Scientist: How does a nanobody grip exposed strands that mix hydrophobic side chains, positive charges and backbone groups able to hydrogen-bond? That is the problem at this site on a DUF6538 domain-containing protein from an unclassified Bradyrhizobium.

The target sequence, possibly a single domain: MNYRMAYLSKDNDSSFWSFRTRTPSDILRALDNDRALLTFEQCMGSPAFVVSARIGAEVKFSLKTREVAIAEIRKNQAGVALAKLWAARRHCRAR

The starting nanobody: QVQLVETGGGLVQAGGSLRLSCAASGNTSNIDIMGWYRQAPGKQRELVAAISKDGTTYYADSVQGRFTISRDNAKNAVYLQMNSLTPEDTAVYFCNALAIPPGDPDDEEEYWGQGTQVTVSS

Here is the predicted structure of the unmutated complex.
């Protein structure tokens, strides 16, 4: 299993946490500049929302929360969603 | 700037159906995701359904199988067909759009309609 680095960051102009990860190179060649609909379930104190995530060399988007505990939950959700997307794209390319 | 206008709300008996419509106007070429949220009195706004420009859909578990979202990209419109309605579906329904600015495609612009009331009587 390949090690994958997803992490949280904050931008200087926002107190919201951001999700960040590196796109696998085979995925980037197939999906560069494509977009994916990601959904985030309601979490205690925070409503559900959707994101249009751009697939570049880095995938970055806001997790719409200032609370690190909620951000960590949403980071894991995003990681699972992207892993499923990568797997689906790899299966579609199979001969 | 994008303006969203909802229509189709109203009063309906339980078991009935309604179709909501939302038309987008203004700078609509960059709209990627459109969707519906709802808010009942005393509750948080919740995501009901969403649809991307390529037709990928999402539904909340509470509406799966009863509601259908659809989209007309040429008209910049999104629709929500709501069937088998129950009093728990009573809420203000808001149209939502996510636009992707060309200069900063990671910084989505979010737009909301004013909302339309749906009331389901028992």
């Amino acid at each position: 299993m390949n090690y994958r680095m997803a992490y949280l960051s904050k931008d200087n102009d926002s107190s919201f946490w951001s999700f960040r990860t590196r796109t696998p190179s085979d995925i980037l060649r197939a999906l560069d500049n494509d977009r994916a609909l990601l959904t985030f379930e309601q979490c205690m104190g925070s409503p559900a929302f959707v994101v249009s995530a751009r697939i570049g060399a880095e995938v970055k988007f806001s997790l719409k929360t200032r609370e690190v505990a909620i951000a960590e939950i949403r980071k894991n959700q995003a990681g699972v969603a992207l892993a499923k997307l990568w797997a689906a794209r790899r299966h579609c390319r199979a001969r | 700037q994008v303006q969203l206008v909802e229509t189709g709300g109203g009063l309906v008996q339980a078991g009935g159906s309604l179709r909501l419509s939302c038309a987008a106007s203004g700078n609509t070429s960059n709209i990627d995701i459109m969707g519906w949220y709802r808010q009942a009195p005393g509750k948080q706004r919740e995501l009901v359904a969403a649809i991307s420009k390529d037709g990928t859909t999402y539904y909340a578990d509470s509406v799966q199988g009863r509601f259908t979202i659809s989209r007309d990209n040429a008209k910049n419109a999104v629709y929500l067909q709501m069937n088998s309605l129950t009093p728990e579906d009573t809420a203000v329904y808001f149209c939502n759009a996510l636009a992707i600015p060309p200069g900063d495609p990671d910084d989505e612009e979010e737009y909301w309609g004013q909302g339309t009331q749906v009331t389901v009587s028992s």

Colleague: All structures and outcomes here come from computational prediction, with nothing measured. Numbering is sequential along each chain, without an antibody scheme. Initially, binder I33 rests on target L37, binder L47 and L98 cover target V50, and binder D106 forms a salt bridge with target R54.

Scientist: Would you keep the binder mutation Y58->H or drop it?

Colleague: Keep it; predicted binding improves, making this the template, the best design so far. Both rings at this CDR2 position lie against target T39, so that contact doesn't explain the gain. Elsewhere, framework Q44 and L47 pick up target P47 and F49.

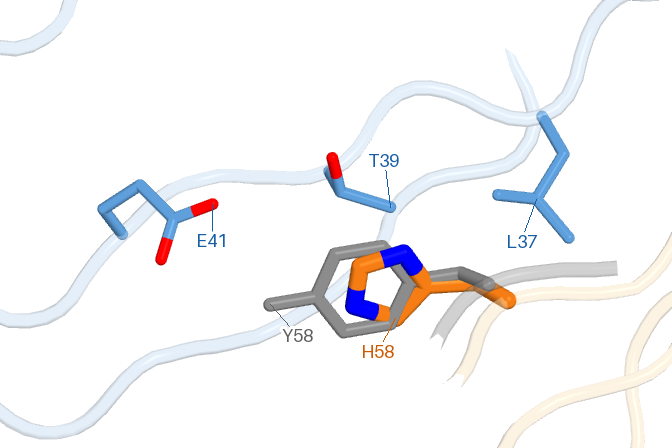
Y58->H, with the old side chain gray, the new one orange, and target L37, T39 and E41 blue. The close-ups each come from a single predicted structure, whose polar contacts are dashed; some don't hold up in repeat predictions, and the text doesn't count them.

Scientist: Does T56->L + I100->S + D106->W retain, exceed or fall short of the template's binding?

Colleague: It is predicted to fall far short, with no reliable bound arrangement. In the template, binder T56 grazes target L37, while I100 and D106 in CDR3 engage target R35 and R54. Losing those arginine contacts may be responsible, but no mutation is isolated.

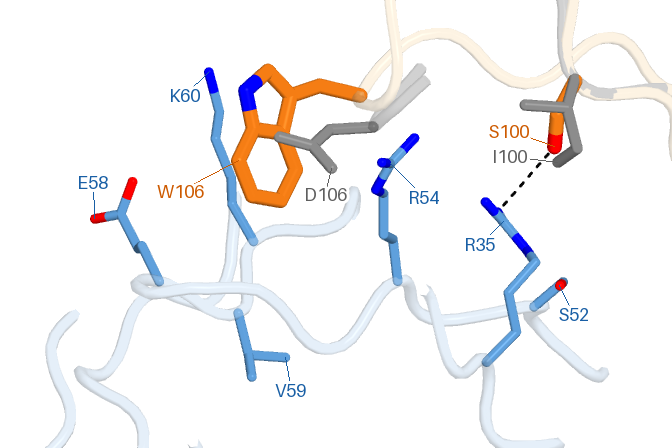
I100->S + D106->W near target R35, R54 and K60.

Scientist: Would dropping S52->Q + T57->I mean missing a better binder?

Colleague: Yes, it is predicted to bind better, and both mutations join the template. In CDR2, serine only brushes target L37, whereas glutamine lies against it and hydrogen-bonds to the backbone of target R35 and L37. That reach plausibly helps, though I57, which like threonine makes no lasting contact, could contribute indirectly.

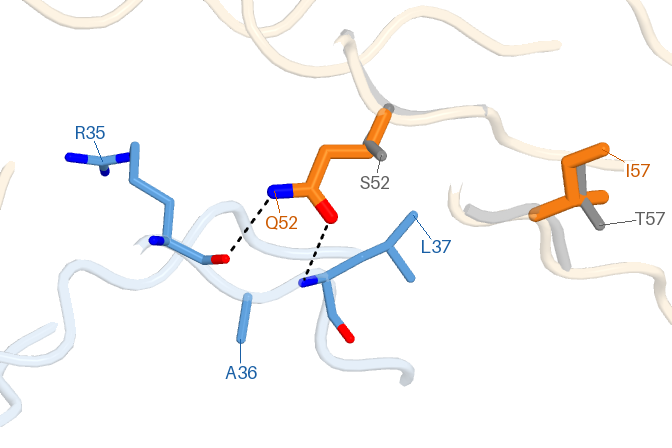
S52->Q + T57->I with target R35, A36 and L37.

Scientist: Keep or drop Q52->T?

Colleague: Drop it; modelled binding suffers. Threonine still touches target L37 but loses both backbone hydrogen bonds, probably because its hydroxyl cannot reach as far as glutamine's amide.

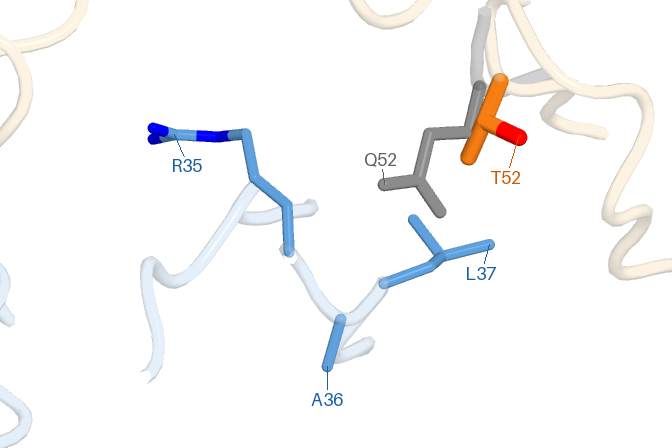
Q52->T beside target R35, A36 and L37.

Scientist: How does S29->D + D32->E compare with the template?

Colleague: Its computed binding falls far short. In CDR1, position 29 makes no stable contact either way, while E32 loses aspartate's hydrogen bond to target S52 and leans onto target R35. Binder P105 loses its backbone hydrogen bond to that arginine, and a new salt bridge from binder D106 to target K60 apparently cannot compensate.

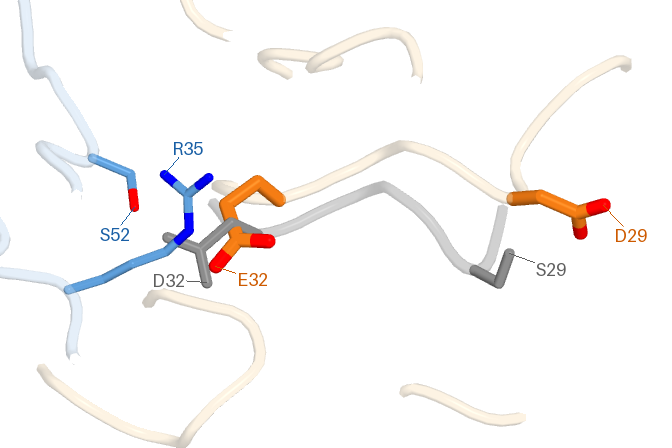
S29->D + D32->E with target R35 and S52.

Scientist: Would I miss a better binder by skipping D32->E alone?

Colleague: No, predicted binding declines sharply. The longer acid leaves target S52 for R35, and binder E108 stops nestling against target V51 and S52. Charge is unchanged, so the extra length seems to fit poorly in this template.

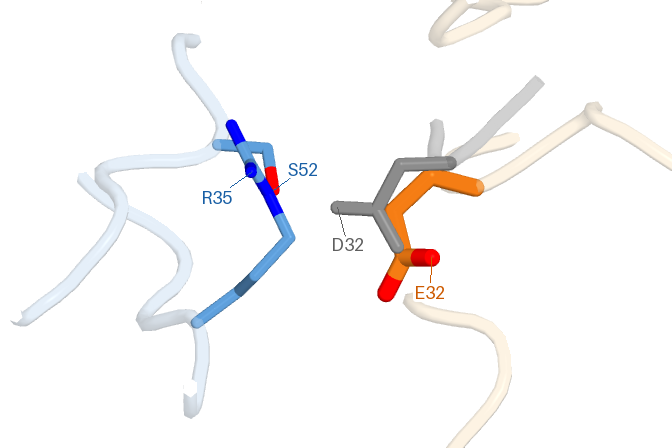
D32->E near target R35 and S52.

Scientist: Would you keep I100->D + P105->N + D106->E?

Colleague: Drop it; binding is expected to suffer. Binder D100 gains salt bridges to target R35 and R54, but N105 loses the backbone hydrogen bond to R35, and E106 loses aspartate's bridge to R54. New charge pairs apparently don't make up for the original CDR3 arrangement.

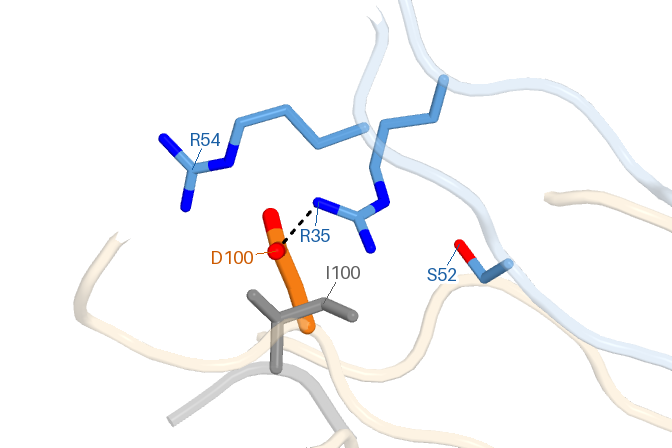
I100->D with target R35, S52 and R54.

Scientist: Does I100->L + D106->W + E108->L match, beat or trail the template?

Colleague: It trails far behind in predicted binding. Binder L100 still meets target R35, but W106 cannot form the salt bridge to target R54, and L108 loses glutamate's hydrogen bond to the backbone of target S52. Hydrophobic replacements seem ill suited to this polar patch.

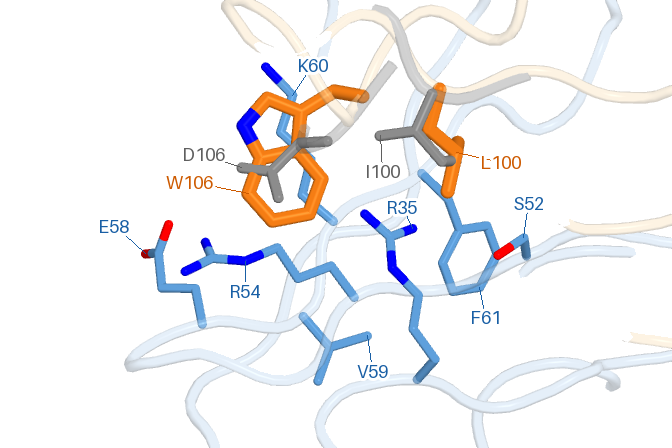
I100->L + D106->W near target R35, S52, R54 and K60.

Scientist: Would dropping D32->E + I33->V + P101->S mean missing a better binder?

Colleague: Yes, modelled binding improves, and this mutant becomes the template. Binder E32 again moves to target R35, the smaller V33 keeps target L37 but releases target S52, and position 101 in CDR3 still has no regular contact. Binder Q52 now hydrogen-bonds to target S52, perhaps using the vacated space. Since E32 alone is harmful, V33, S101 or both evidently change the balance.

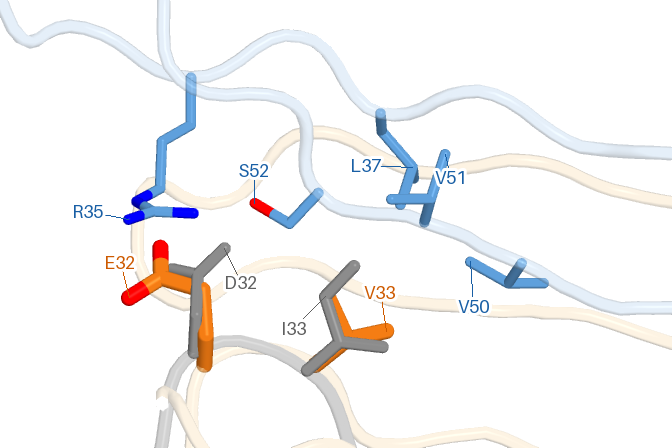
D32->E + I33->V with target R35, L37 and S52.

Scientist: Keep or drop Q52->A + H58->Y + D106->G?

Colleague: Drop it; predicted binding suffers greatly. Alanine removes the hydrogen bonds to target R35 and S52, and glycine removes the salt bridge to target R54. Those losses probably outweigh tyrosine's new hydrogen bond to target E41.

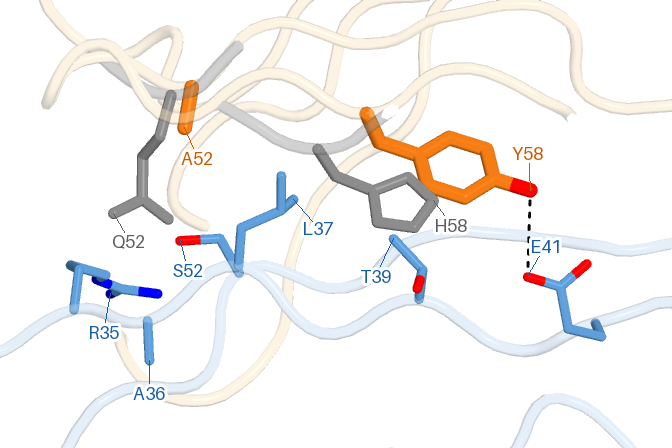
Q52->A + H58->Y with target R35, L37, T39, E41 and S52.

Scientist: Where does D54->G + I100->T + D106->Q stand against the template?

Colleague: Far short, by prediction. Binder D54 in CDR2 only skims target R35, so glycine removes little direct contact. However, binder T100 and Q52 both lose their hold on that arginine, and neutral Q106 hardly reaches target R54. Loosening both arginines is a plausible cause.

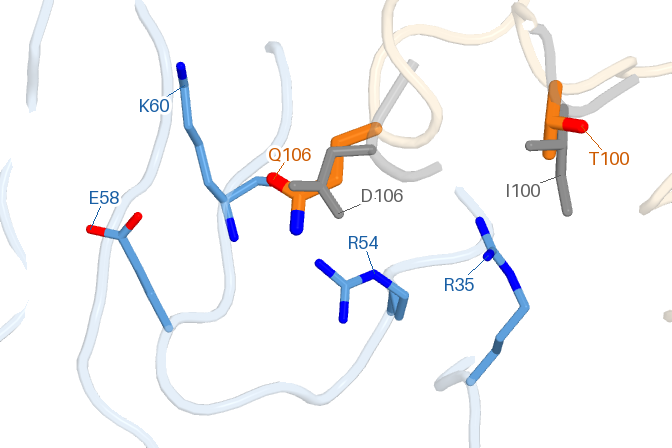
I100->T + D106->Q near target R35, R54, E58 and K60.

Scientist: I'm tempted to drop D106->P + E108->T. Would I miss a better binder?

Colleague: No, computed binding declines steeply. In this template, binder D106 pairs with target R54, while E108 pairs with target R35 and bonds to the backbone of target S52. Proline and threonine preserve none of this, suggesting that the acids together anchor CDR3.

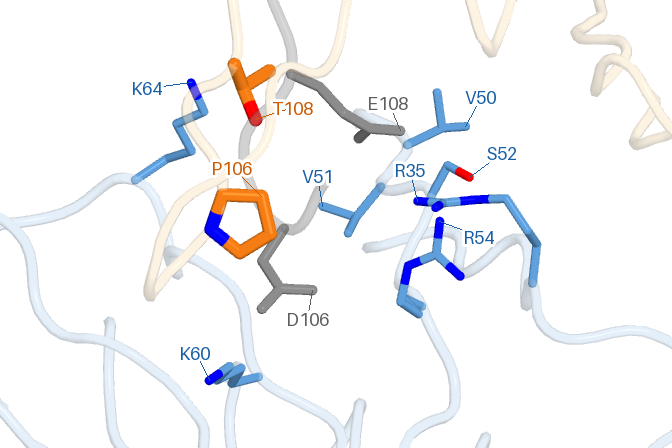
D106->P + E108->T with target R35, S52, R54, K60 and K64.

Scientist: Would you keep V33->L + Q52->E + E108->L?

Colleague: Drop it; predicted binding is far weaker, and no dependable complex emerges. The mutant adds bulk beside target L37, removes the hydrogen-bond donor at binder position 52, and takes away an acid facing target R35. Any of these could contribute.

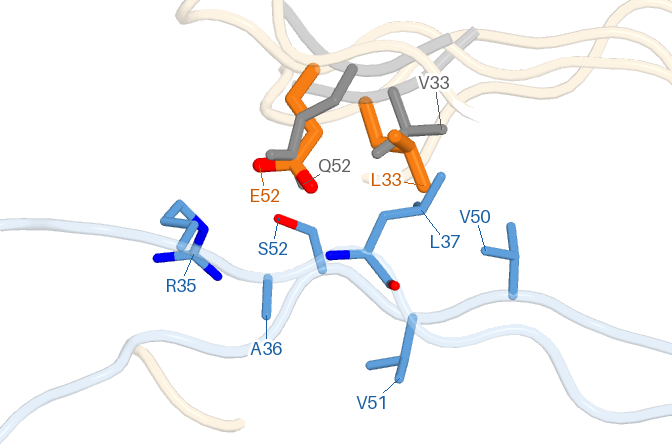
V33->L + Q52->E near target R35, L37 and S52.

Scientist: Does H58->F retain, exceed or fall short of the template's binding?

Colleague: It is predicted to retain it, and the template keeps histidine. Phenylalanine also rests on target T39, so the ring nitrogens appear dispensable.

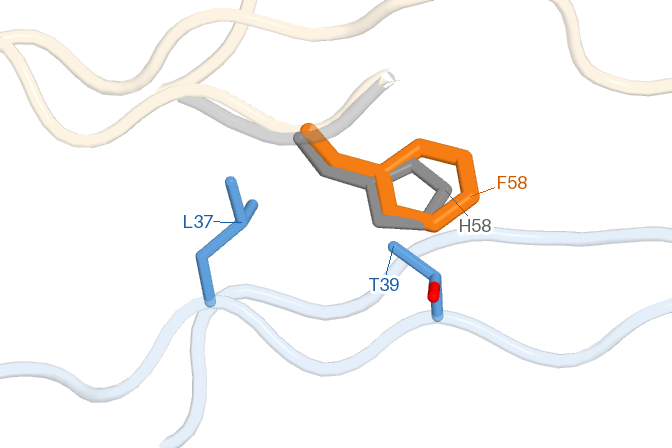
H58->F beside target L37 and T39.

Scientist: Would leaving out D106->Y cost me a better binder?

Colleague: No, modelled binding declines. Tyrosine hydrogen-bonds to target R54 and touches target K60, but the salt bridge disappears, as does the backbone bond from binder P105 to target R35. This single mutation suggests that a neutral hydrogen bond is no substitute for aspartate's charge pair.

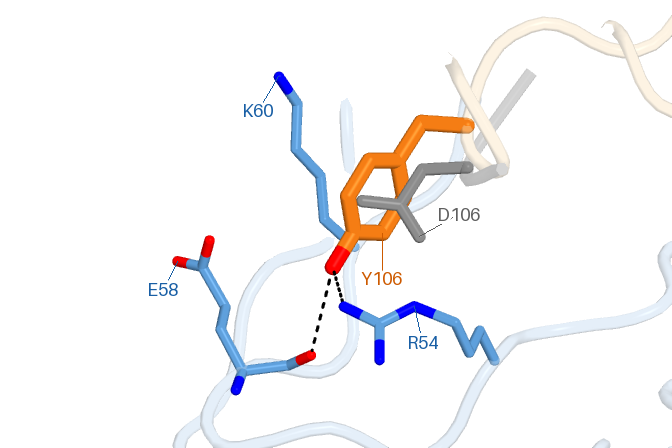
D106->Y with target R54, E58 and K60.

Scientist: Keep or drop the reversion H58->Y?

Colleague: Either way; predicted binding hardly shifts, so histidine stays. Both residues contact target T39. Histidine's earlier advantage seems to depend on the surrounding sequence.

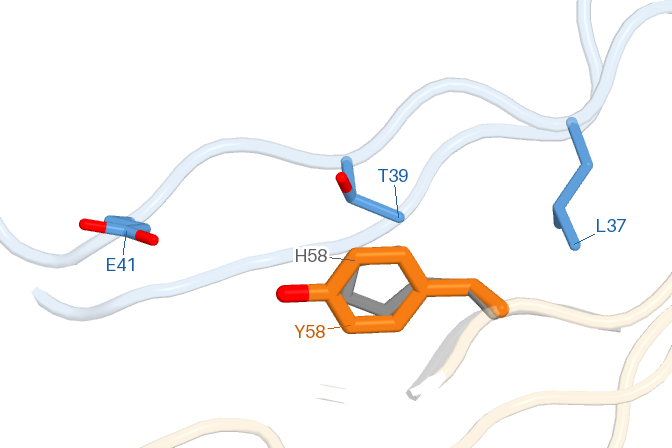
H58->Y near target L37, T39 and E41.

Scientist: How does T56->V compare with the template?

Colleague: It retains about the same computed binding and isn't carried forward. Both similarly shaped side chains sit against target L37, suggesting that threonine's hydroxyl adds little.

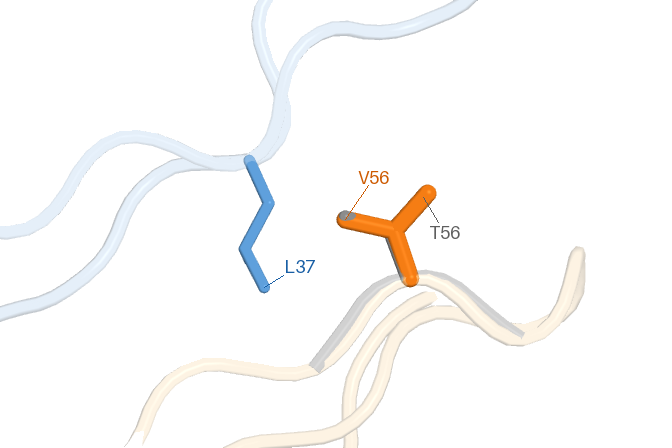
T56->V beside target L37.

Scientist: If I drop A50->L, do I miss a better binder?

Colleague: No, expected binding drops sharply, and the nanobody can't be placed with confidence. This CDR2 alanine sits directly against target V50, where there is probably no room for leucine.

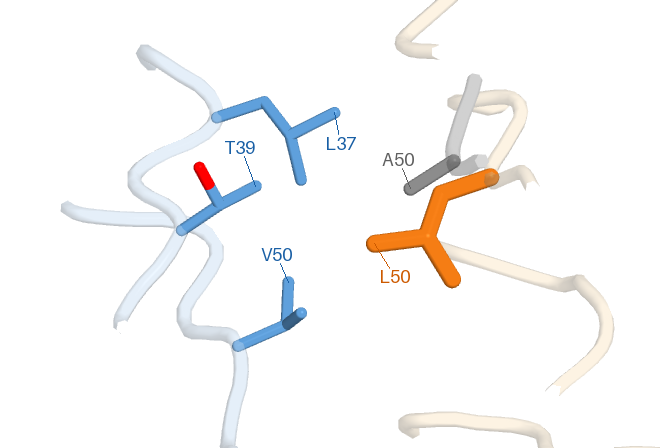
A50->L with target L37, T39 and V50.

Scientist: Would you keep H58->D or drop it?

Colleague: Either way; predicted binding is about the same, and the template stands. Aspartate keeps the contact with target T39 and adds a hydrogen bond to it, so even a ring seems optional here.

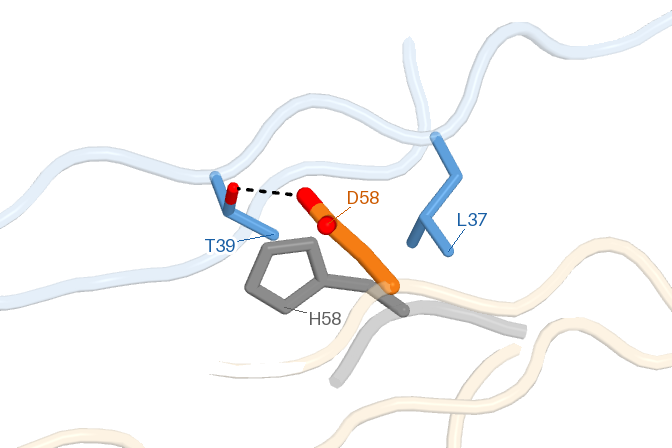
H58->D beside target L37 and T39.

Scientist: Which design comes out best overall?

Colleague: The one carrying D32->E + I33->V + S52->Q + T57->I + Y58->H + P101->S, which is predicted to bind far better than the start, with a confidently modelled interface.

Its sequence: QVQLVETGGGLVQAGGSLRLSCAASGNTSNIEVMGWYRQAPGKQRELVAAIQKDGTIHYADSVQGRFTISRDNAKNAVYLQMNSLTPEDTAVYFCNALAISPGDPDDEEEYWGQGTQVTVSS

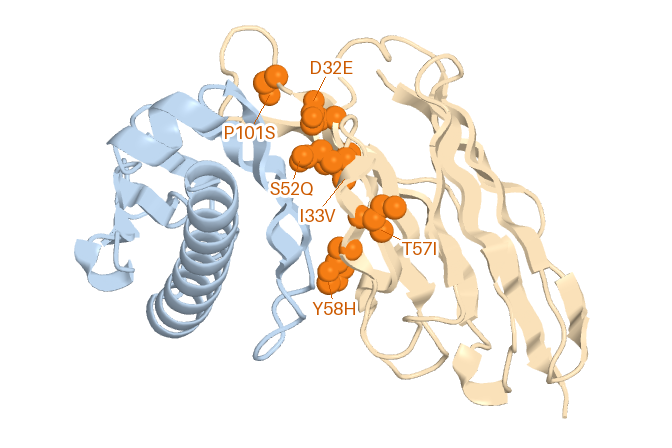
The whole final complex, with the target pale blue, the binder pale orange and the side chains that differ from the start as orange spheres.

Scientist: So what does this target want from a binder?

Colleague: The predictions favor a compact hydrophobic patch with well-placed polar groups beside it. Binder V33 and T56 cover target L37, while binder L47, L98 and a small A50 surround target V50. Position 52 favors glutamine, long enough to hydrogen-bond to the target's backbone. In CDR3, aspartate at 106 pairs with target R54, glutamate at 108 engages target R35 and the S52 backbone, and binder I100 and P105 help hold R35.

Binder position 58 accepts histidine, phenylalanine, tyrosine or aspartate in the final setting, and 56 accepts valine. The predictions argue against leucine's bulk at 50, shortening Q52, replacing the acids at 106 and 108, or lengthening D32 without the accompanying mutations.